User: The target is a copper-binding protein from Sandaracinus sp.

Target sequence, possibly a single domain: MRALALVLALGSLLACEDDAPAGPDGVYTTRGRVEGVGRTALAIRHEAIPTFRDREGQVSGMGSMAMRFFYPEGLDLEGIEEGDPVELTFEVHWSGEHTLLITAIDELPAETELELAADH

Starting minibinder: SVERVFRRYFRELKRELKDILENAEEEEKLELMLKAVTKQYEKTNAYADEKLAETEDDDEEDRIKELTNQAPIRLNFYYKKTKRGYLEELAQ

The two are predicted to dock like this:
């Protein structure tokens, strides 16, 4: 009697998953310094990200470096200027149109000290 | 060909990391490998900045920006893999 109920529940879960859209391959929050504000992307020198995963899903880490993060239309960038320390959340999409996509960004206090030479 | 330049820069890092592992003093290898990849990050970003400053078409600009994301990520993954392999050999 309990075994039968478990089998039916598992079957239902599998059927419900078929239409789910694909999510991002990774989501990370890091800090950095804005080095440029472009029309579609920000150049940000970010702190090391020790949890960063490679395309195979293995943790590789990422050292501090400047990268270009795309941002969606409508992301609030008011007050974000070159030289600013920021905290950002971004998605990784290995097969997407934009590999690095910002989903949130906030200014940090101007005196924030960043660790931009770290290797992880 | 921006892609060709980025492939050349990647090959340069591969050769330099190989040279460090084969020829440098053991006490210096980790420091030299980090300096090598850092130099290559900066070289890659400088080239990207140059090409973006030359580009007037919005679609081409965005295409170049995407390529310039992938190049330093690829350098990072190769560096991390090379460093991990070296450290694992030392532990054996």
């Amino acid at each position: 009697m309990r075994a039968l109920a478990l089998v039916l529940a598992l079957g239902s879960l599998l059927a419900c998953e078929d239409d789910a859209p694909a999510g991002p391959d990774g989501v990370y929050t890091t800090r950095g310094r804005v080095e440029g504000v472009g029309r579609t992307a920000l150049a940000i020198r970010h702190e090391a990200i020790p949890t960063f995963r490679d395309r195979e899903g293995q943790v590789s880490g990422m050292g501090s470096m400047a990268m270009r993060f795309f941002y969606p239309e409508g992301l609030d960038l008011e007050g974000i200027e070159e030289g600013d320390p920021v905290e950002l959340t971004f998605e990784v999409h290995w097969s997407g149109e934009h590999t690095l996509l910002i989903t949130a960004i906030d200014e940090l206090p101007a005196e924030t000290e960043l660790e931009l030479a770290a290797d992880h | 060909s921006v892609e060709r330049v980025f492939r050349r820069y990647f090959r340069e890092l591969k050769r330099e990391l190989k040279d460090i592992l084969e020829n440098a003093e053991e006490e210096e290898k980790l420091e030299l490998m980090l300096k090598a990849v850092t130099k290559q990050y900066e070289k890659t970003n400088a080239y990207a900045d140059e090409k973006l400053a030359e580009t007037e078409d919005d679609d081409e600009e965005d295409r170049i920006k995407e390529l310039t994301n992938q190049a330093p990520i690829r350098l990072n993954f190769y560096y991390k893999k090379t460093k991990r392999g070296y450290l694992e050999e030392l532990a054996q």

Expert: Every structure here, and every gain, loss or neutral effect, is a computational estimate rather than a measurement.

User: What does N45H+E61R+K80T do to the binder?

Expert: N45 hydrogen-bonds to the target's A66 backbone, E61 forms a salt bridge with target R39, and K80 engages target M62, D119 and H120. The result is a large predicted loss, with no reliable binding pose. Putting a positive charge beside R39 and removing one beside D119 may both hurt. The starting design remains the current lead.

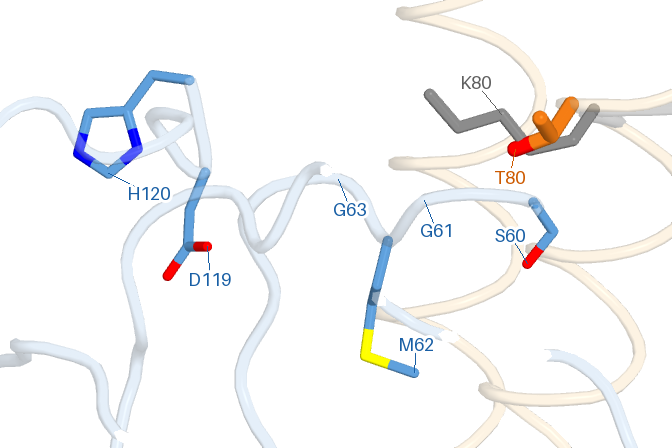
K80T near target M62, D119 and H120, with the old side chain gray, the new one orange and target residues blue. Throughout, dashed lines are the polar contacts of just the one model drawn; only those that persist from model to model count as bonds in the text.

User: What about D58L+Y86F?

Expert: D58, on the binder's third helix, holds target R39 through a salt bridge, packing and a backbone hydrogen bond. Y86 has no lasting target contact. The pair is predicted to be very damaging, and the binder's placement becomes uncertain. Leucine cannot form the salt bridge, but that alone does not establish which replacement is responsible.

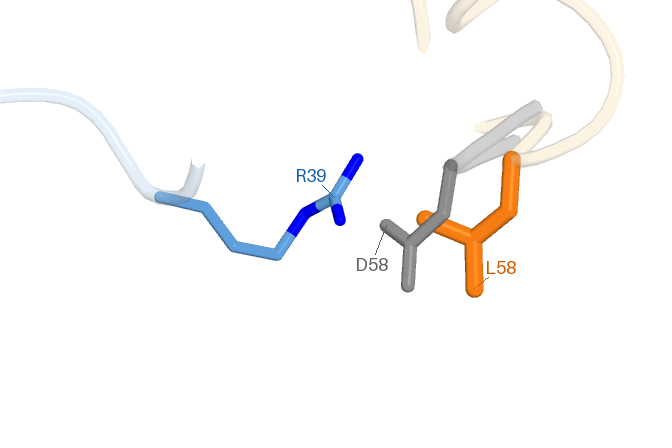
D58L beside target R39, overlaid on the earlier pose.

User: And L34E+L52R+E66Y?

Expert: On the second helix, L34 rests against target D119 and L52 against target R68. On the third, E66 lies against target F70 and H98 and hydrogen-bonds to T99. A large predicted loss follows, without a dependable pose. Arginine may repel R68, and tyrosine may be too bulky for the site at T99.

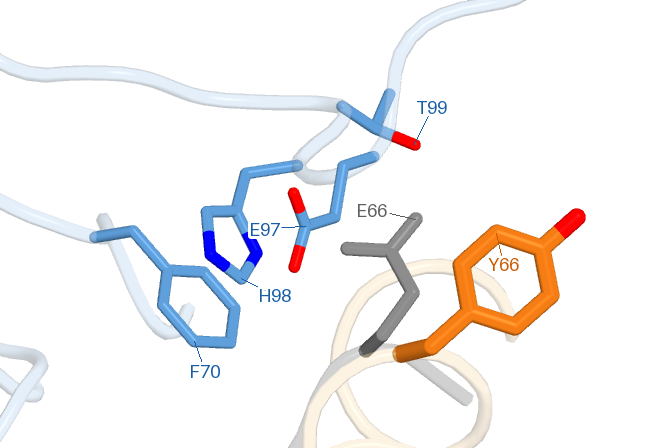
E66Y near target F70, H98 and T99, overlaid on the earlier pose.

User: How does E61D+F77Y fare?

Expert: E61 pairs with target R39, while F77 nestles among target F52, R53, D54, S60 and W94. This design is predicted to be highly damaging. D61 keeps the salt bridge, but Y77 retains only D54, and binder D58 and D62 lose contacts with R39. The added hydroxyl may fit poorly near the aromatic rings, and the shorter acid may shift the helix.

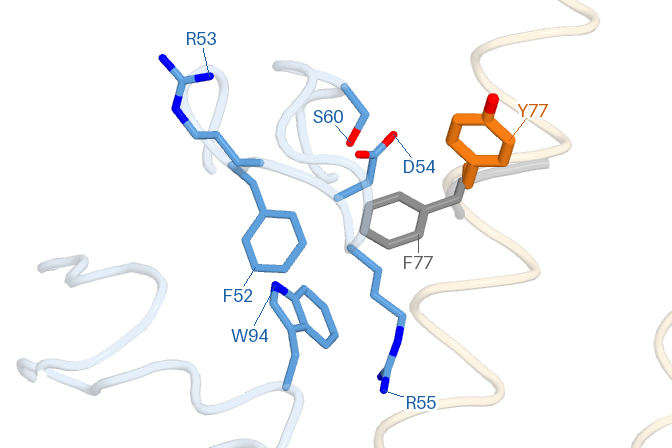
F77Y among target F52, R53, D54, S60 and W94.

User: What happens with N45I+D49E+E66R?

Expert: N45 bonds to the target's A66 backbone, D49 pairs with target R68, and E66 bonds to target T99. Together the replacements give a large predicted loss, and no convincing pose emerges. Isoleucine has no hydrogen-bonding side chain, and arginine is a poor substitute for an acceptor, so two polar links probably go.

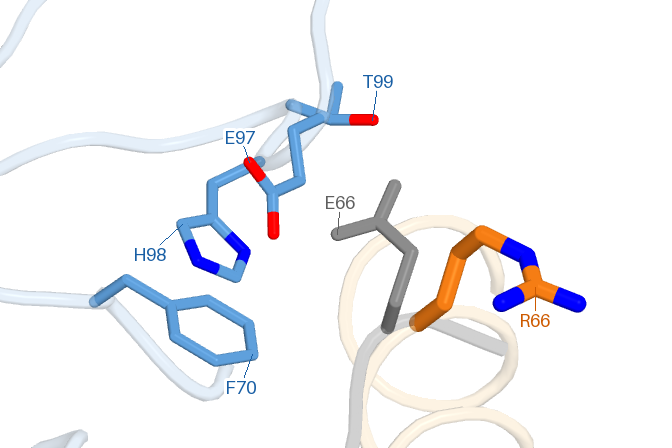
E66R near target F70, H98 and T99, overlaid on the earlier pose.

User: What about A48P+N76H+F77S?

Expert: A48 only grazes target R68. N76 hydrogen-bonds to the target backbone at G61 and G63, and F77 contacts target F52 and W94. The combination is predicted to be severely damaging, leaving the pose unresolved. Proline may kink the second helix, histidine may miss the backbone bonds, and serine gives up the aromatic packing.

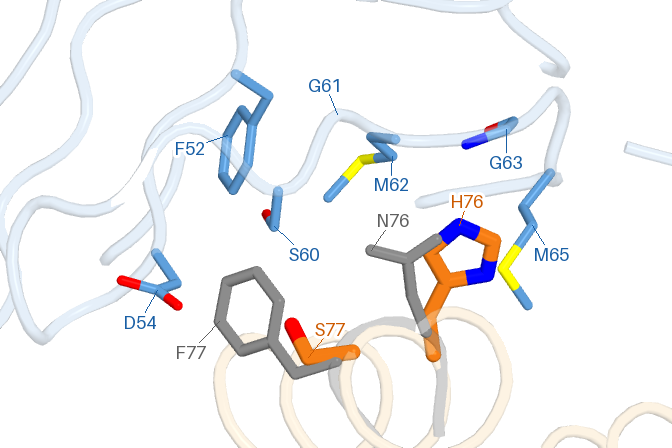
N76H+F77S near target F52, S60, G61, M62 and G63.

User: And F77W+Y79H?

Expert: F77 occupies the patch around target F52 and W94, and Y79 hydrogen-bonds to target D119. The predicted loss is large, with no trustworthy placement. Tryptophan may be too big for the patch, while histidine may fall short of D119.

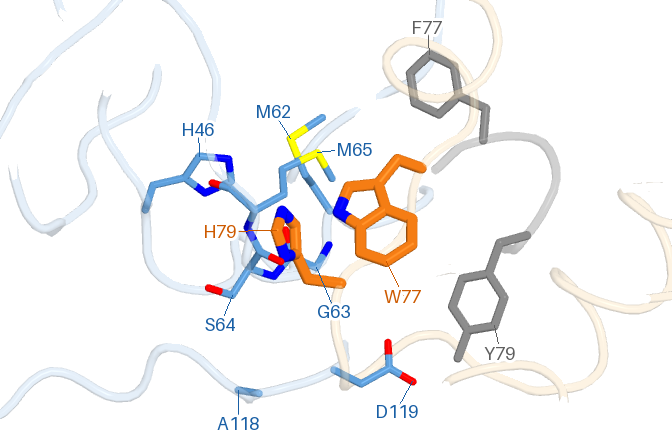
F77W+Y79H with target M62, M65 and D119, overlaid on the earlier pose.

User: What does N69W+N76Q+R84G do?

Expert: N69 bonds to the target's R68 backbone and touches L100. N76 bonds to target G61 and G63, and R84 brushes target V59 and S60. These replacements bring a large predicted loss, and the complex cannot be modelled with confidence. Backbone hydrogen bonds demand precise reach, so larger side chains probably misfit, and glycine may weaken the helix.

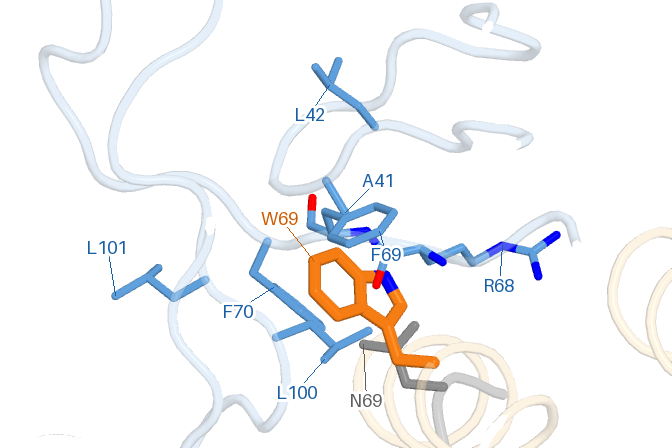
N69W near target R68, F70 and L100, overlaid on the earlier pose.

User: How about E42M+N45V+E66R?

Expert: E42 forms a salt bridge with target R45, while N45 and E66 bond to target A66 and T99, respectively. The design is predicted to be strongly damaging and has no reliable pose. Methionine and valine cannot supply those polar links, and arginine reverses the charge at binder position 66. Any of these could contribute.

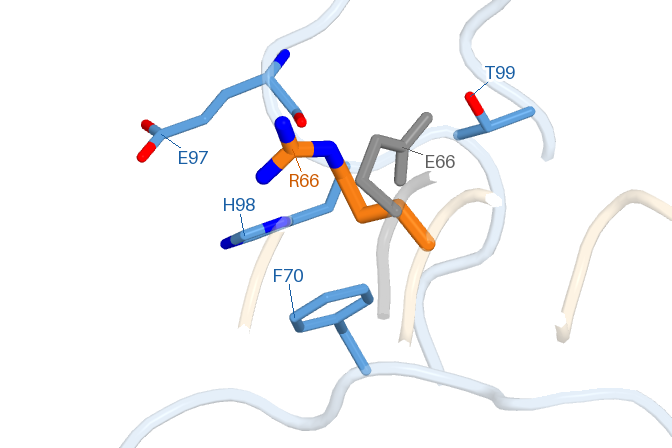
E66R beside target F70, H98 and T99, overlaid on the earlier pose.

User: And E66L+Q70S+K80R?

Expert: E66 bonds to both the backbone and side chain of target T99, which Q70 just brushes. K80 engages target M62, D119 and H120. The outcome is a large predicted loss. L66 only skims the target loop, S70 makes no lasting contact, and R80 keeps the D119 salt bridge but loses H120. The missing T99 bonds are a plausible cause, though binder D58 also loses its bonds to target R39.

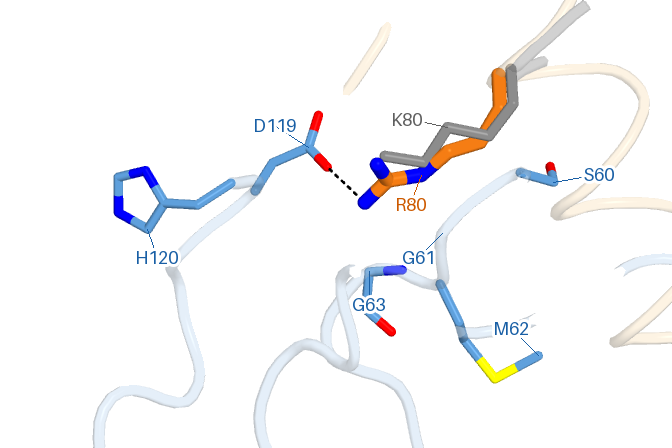
K80R near target G61, M62, D119 and H120.

User: What about L34E+K65Q?

Expert: L34 lies against target D119. K65 hydrogen-bonds to target T40 and leans on R68 and F70. This pair gives a large predicted gain and becomes the current lead. Q65 sits against target A41 and F70 and hydrogen-bonds to R68. A neutral amide probably suits the neighborhood of target R39 and R68 better than a positive lysine. E34 puts a like charge near D119, which does not explain a gain, but neither replacement is tested alone.

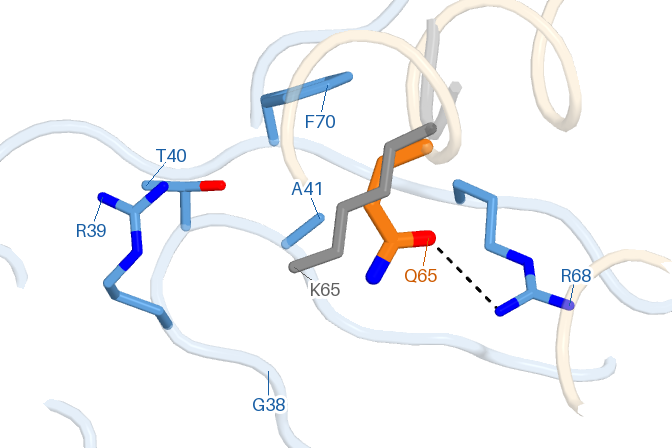
K65Q among target T40, A41, R68 and F70.

User: What does D58L+I73L+L90V do on that background?

Expert: D58 bonds to target R39, I73 touches target M67, W94 and L100, and L90 has no regular target contact. The set is predicted to be advantageous, and all three carry into the current lead. L73 trades L100 for target F52, perhaps fitting that hydrophobic patch better. L58 lies along R39, while binder E56 and E61 add hydrogen bonds to that arginine, possibly offsetting the lost salt bridge. V90 stays out of contact. D58L also appeared in a large predicted loss, so its effect may depend on its companions.

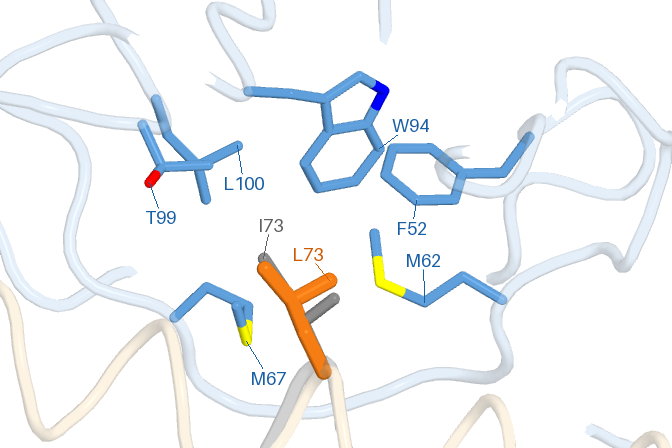
I73L among target F52, M67, W94 and L100.

User: And L30E+E88R?

Expert: Neither L30, on the second helix, nor E88, on the third, keeps contact with the target. The pair produces a predicted loss, so the current lead stands. The new residues make no contacts that explain it. Binder F77 does slip away from target F52 and S60, suggesting an indirect shift.

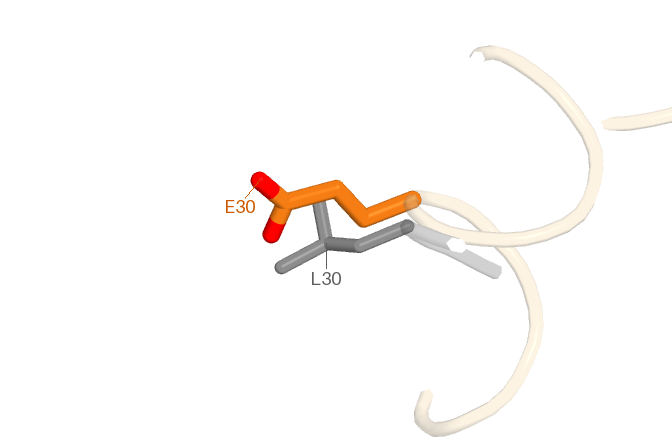
L30E, with no target residue close enough to show.

User: How does T38V+E56D fare?

Expert: T38 grazes target H120, and E56, in a binder loop, bonds to target R39 through its own backbone. Both together are predicted to be tolerated, with essentially no change, and are not kept. V38 rests against H120, which also gains hydrogen bonds from the binder, without evident benefit. D56 preserves its bond, probably because side-chain length matters little to a backbone contact.

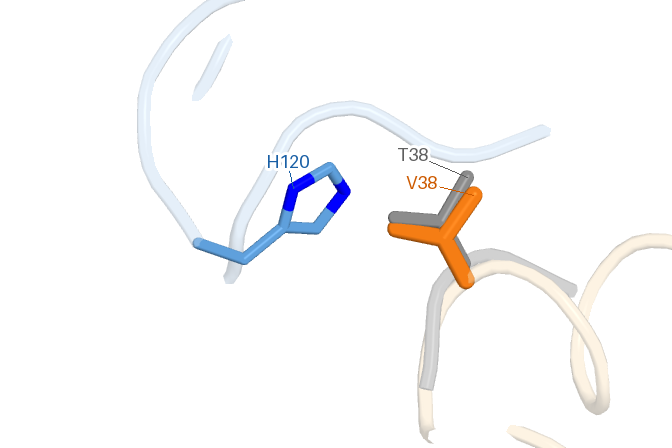
T38V beside target H120.

User: What about E16D+A36Q?

Expert: E16, on the first helix, and A36, on the second, have no consistent target contacts. The predicted effect is neutral, leaving the current lead in place. D16 and Q36 also stay clear of the target, which probably explains the indifference.

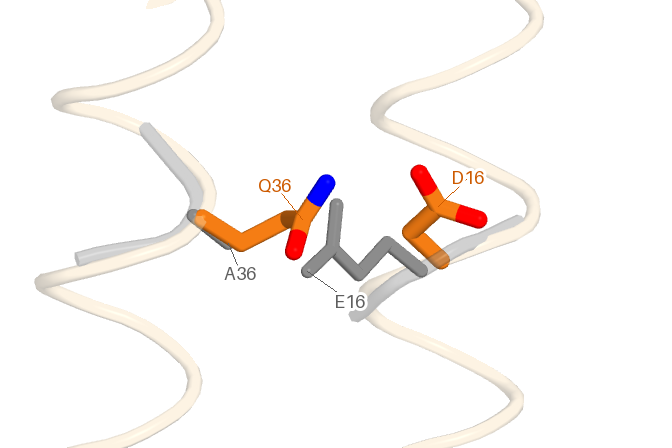
E16D+A36Q, with no target residue near enough to draw.

User: And K35A+A36Q?

Expert: These second-helix neighbors both lack lasting target contacts. The design is predicted to be tolerated, about level with the current lead, and is not adopted. Neither new residue engages the target. The salt bridge between binder E42 and target R45 disappears, suggesting it is dispensable here.

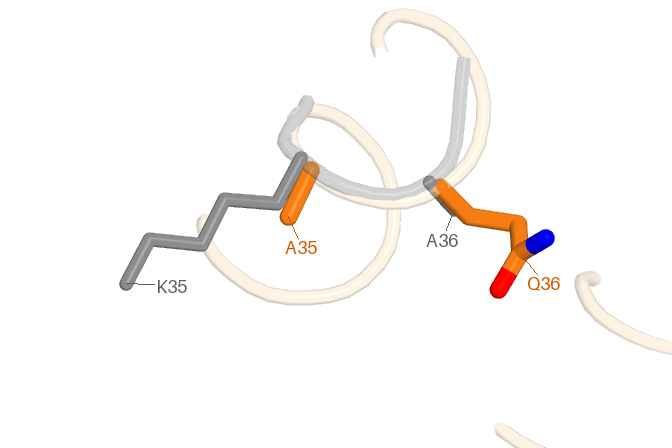
K35A+A36Q, with no target residue close enough to draw.

User: What happens with E61D+R84K?

Expert: E61 now holds target R39 by a salt bridge, packing and a bond to its backbone. R84 brushes target Q58, V59 and S60. A large predicted loss results, and the current lead stays. D61 merely grazes target T40, K84 loses touch, and binder D62 lets go of target H98. Both designs with E61D fare badly, suggesting that glutamate's length matters as well as its charge.

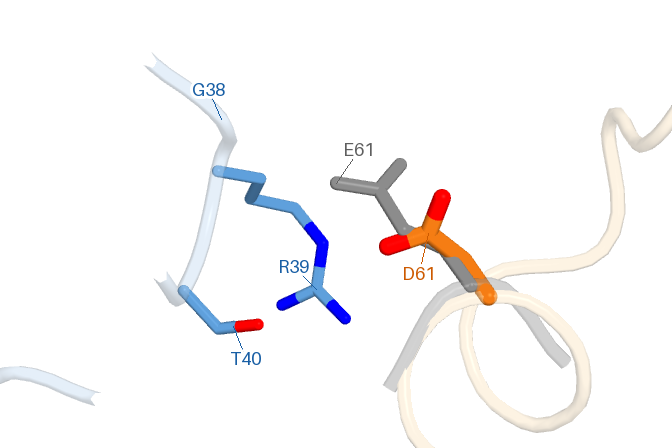
E61D near target G38, R39 and T40.

User: And L52A+E66N+L73F?

Expert: L52 lightly touches target R68, E66 engages target F70, H98 and T99, and L73 contacts target F52, M67 and W94. The combination is predicted to be very damaging and is set aside. A52 loses contact, N66 keeps the T99 bonds but no longer rests on H98, and F73 adds target M62. These contacts do not clearly explain so large a drop, though the lost charge or a crowded ring may contribute.

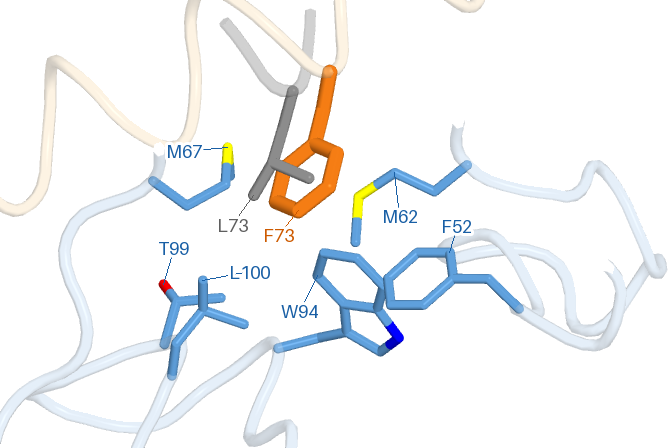
L73F among target F52, M62, M67 and W94.

User: Which design is best overall, and what does this target want?

Expert: The best carries L34E+D58L+K65Q+I73L+L90V, a large predicted gain over the start, with a confidently modelled interface.

Final sequence: SVERVFRRYFRELKRELKDILENAEEEEKLELMEKAVTKQYEKTNAYADEKLAETEDLDEEDRIQELTNQAPLRLNFYYKKTKRGYLEEVAQ

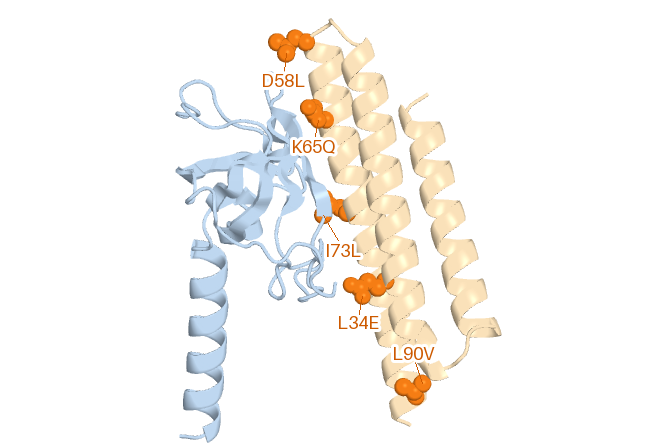
The whole final complex, with the target pale blue, the binder pale orange and side chains that differ from the start as orange spheres.

The predictions favor an interface carried mainly by the binder's third helix. At one end, E61 reaches target R39, neutral Q65 bonds to target R68, and E66 grips target T99. In the middle, the small amides N69 and N76 bond to the target backbone, while L73 and F77 cover the hydrophobic patch around target F52, M67 and W94. Farther along, K80 and K83 meet target H120 and D119. The second helix adds an amide, N45, at target A66 and an acid, D49, at target R68.

Replacements always come in groups, so individual preferences remain inferences. The predictions argue against shortening or reversing the acid at binder position 61, or replacing N45, E66, N69, N76, F77 or K80, even with close relatives. Binder positions 16, 35, 36, 38 and 56 look more forgiving, although lacking target contact does not guarantee that a position is free to change.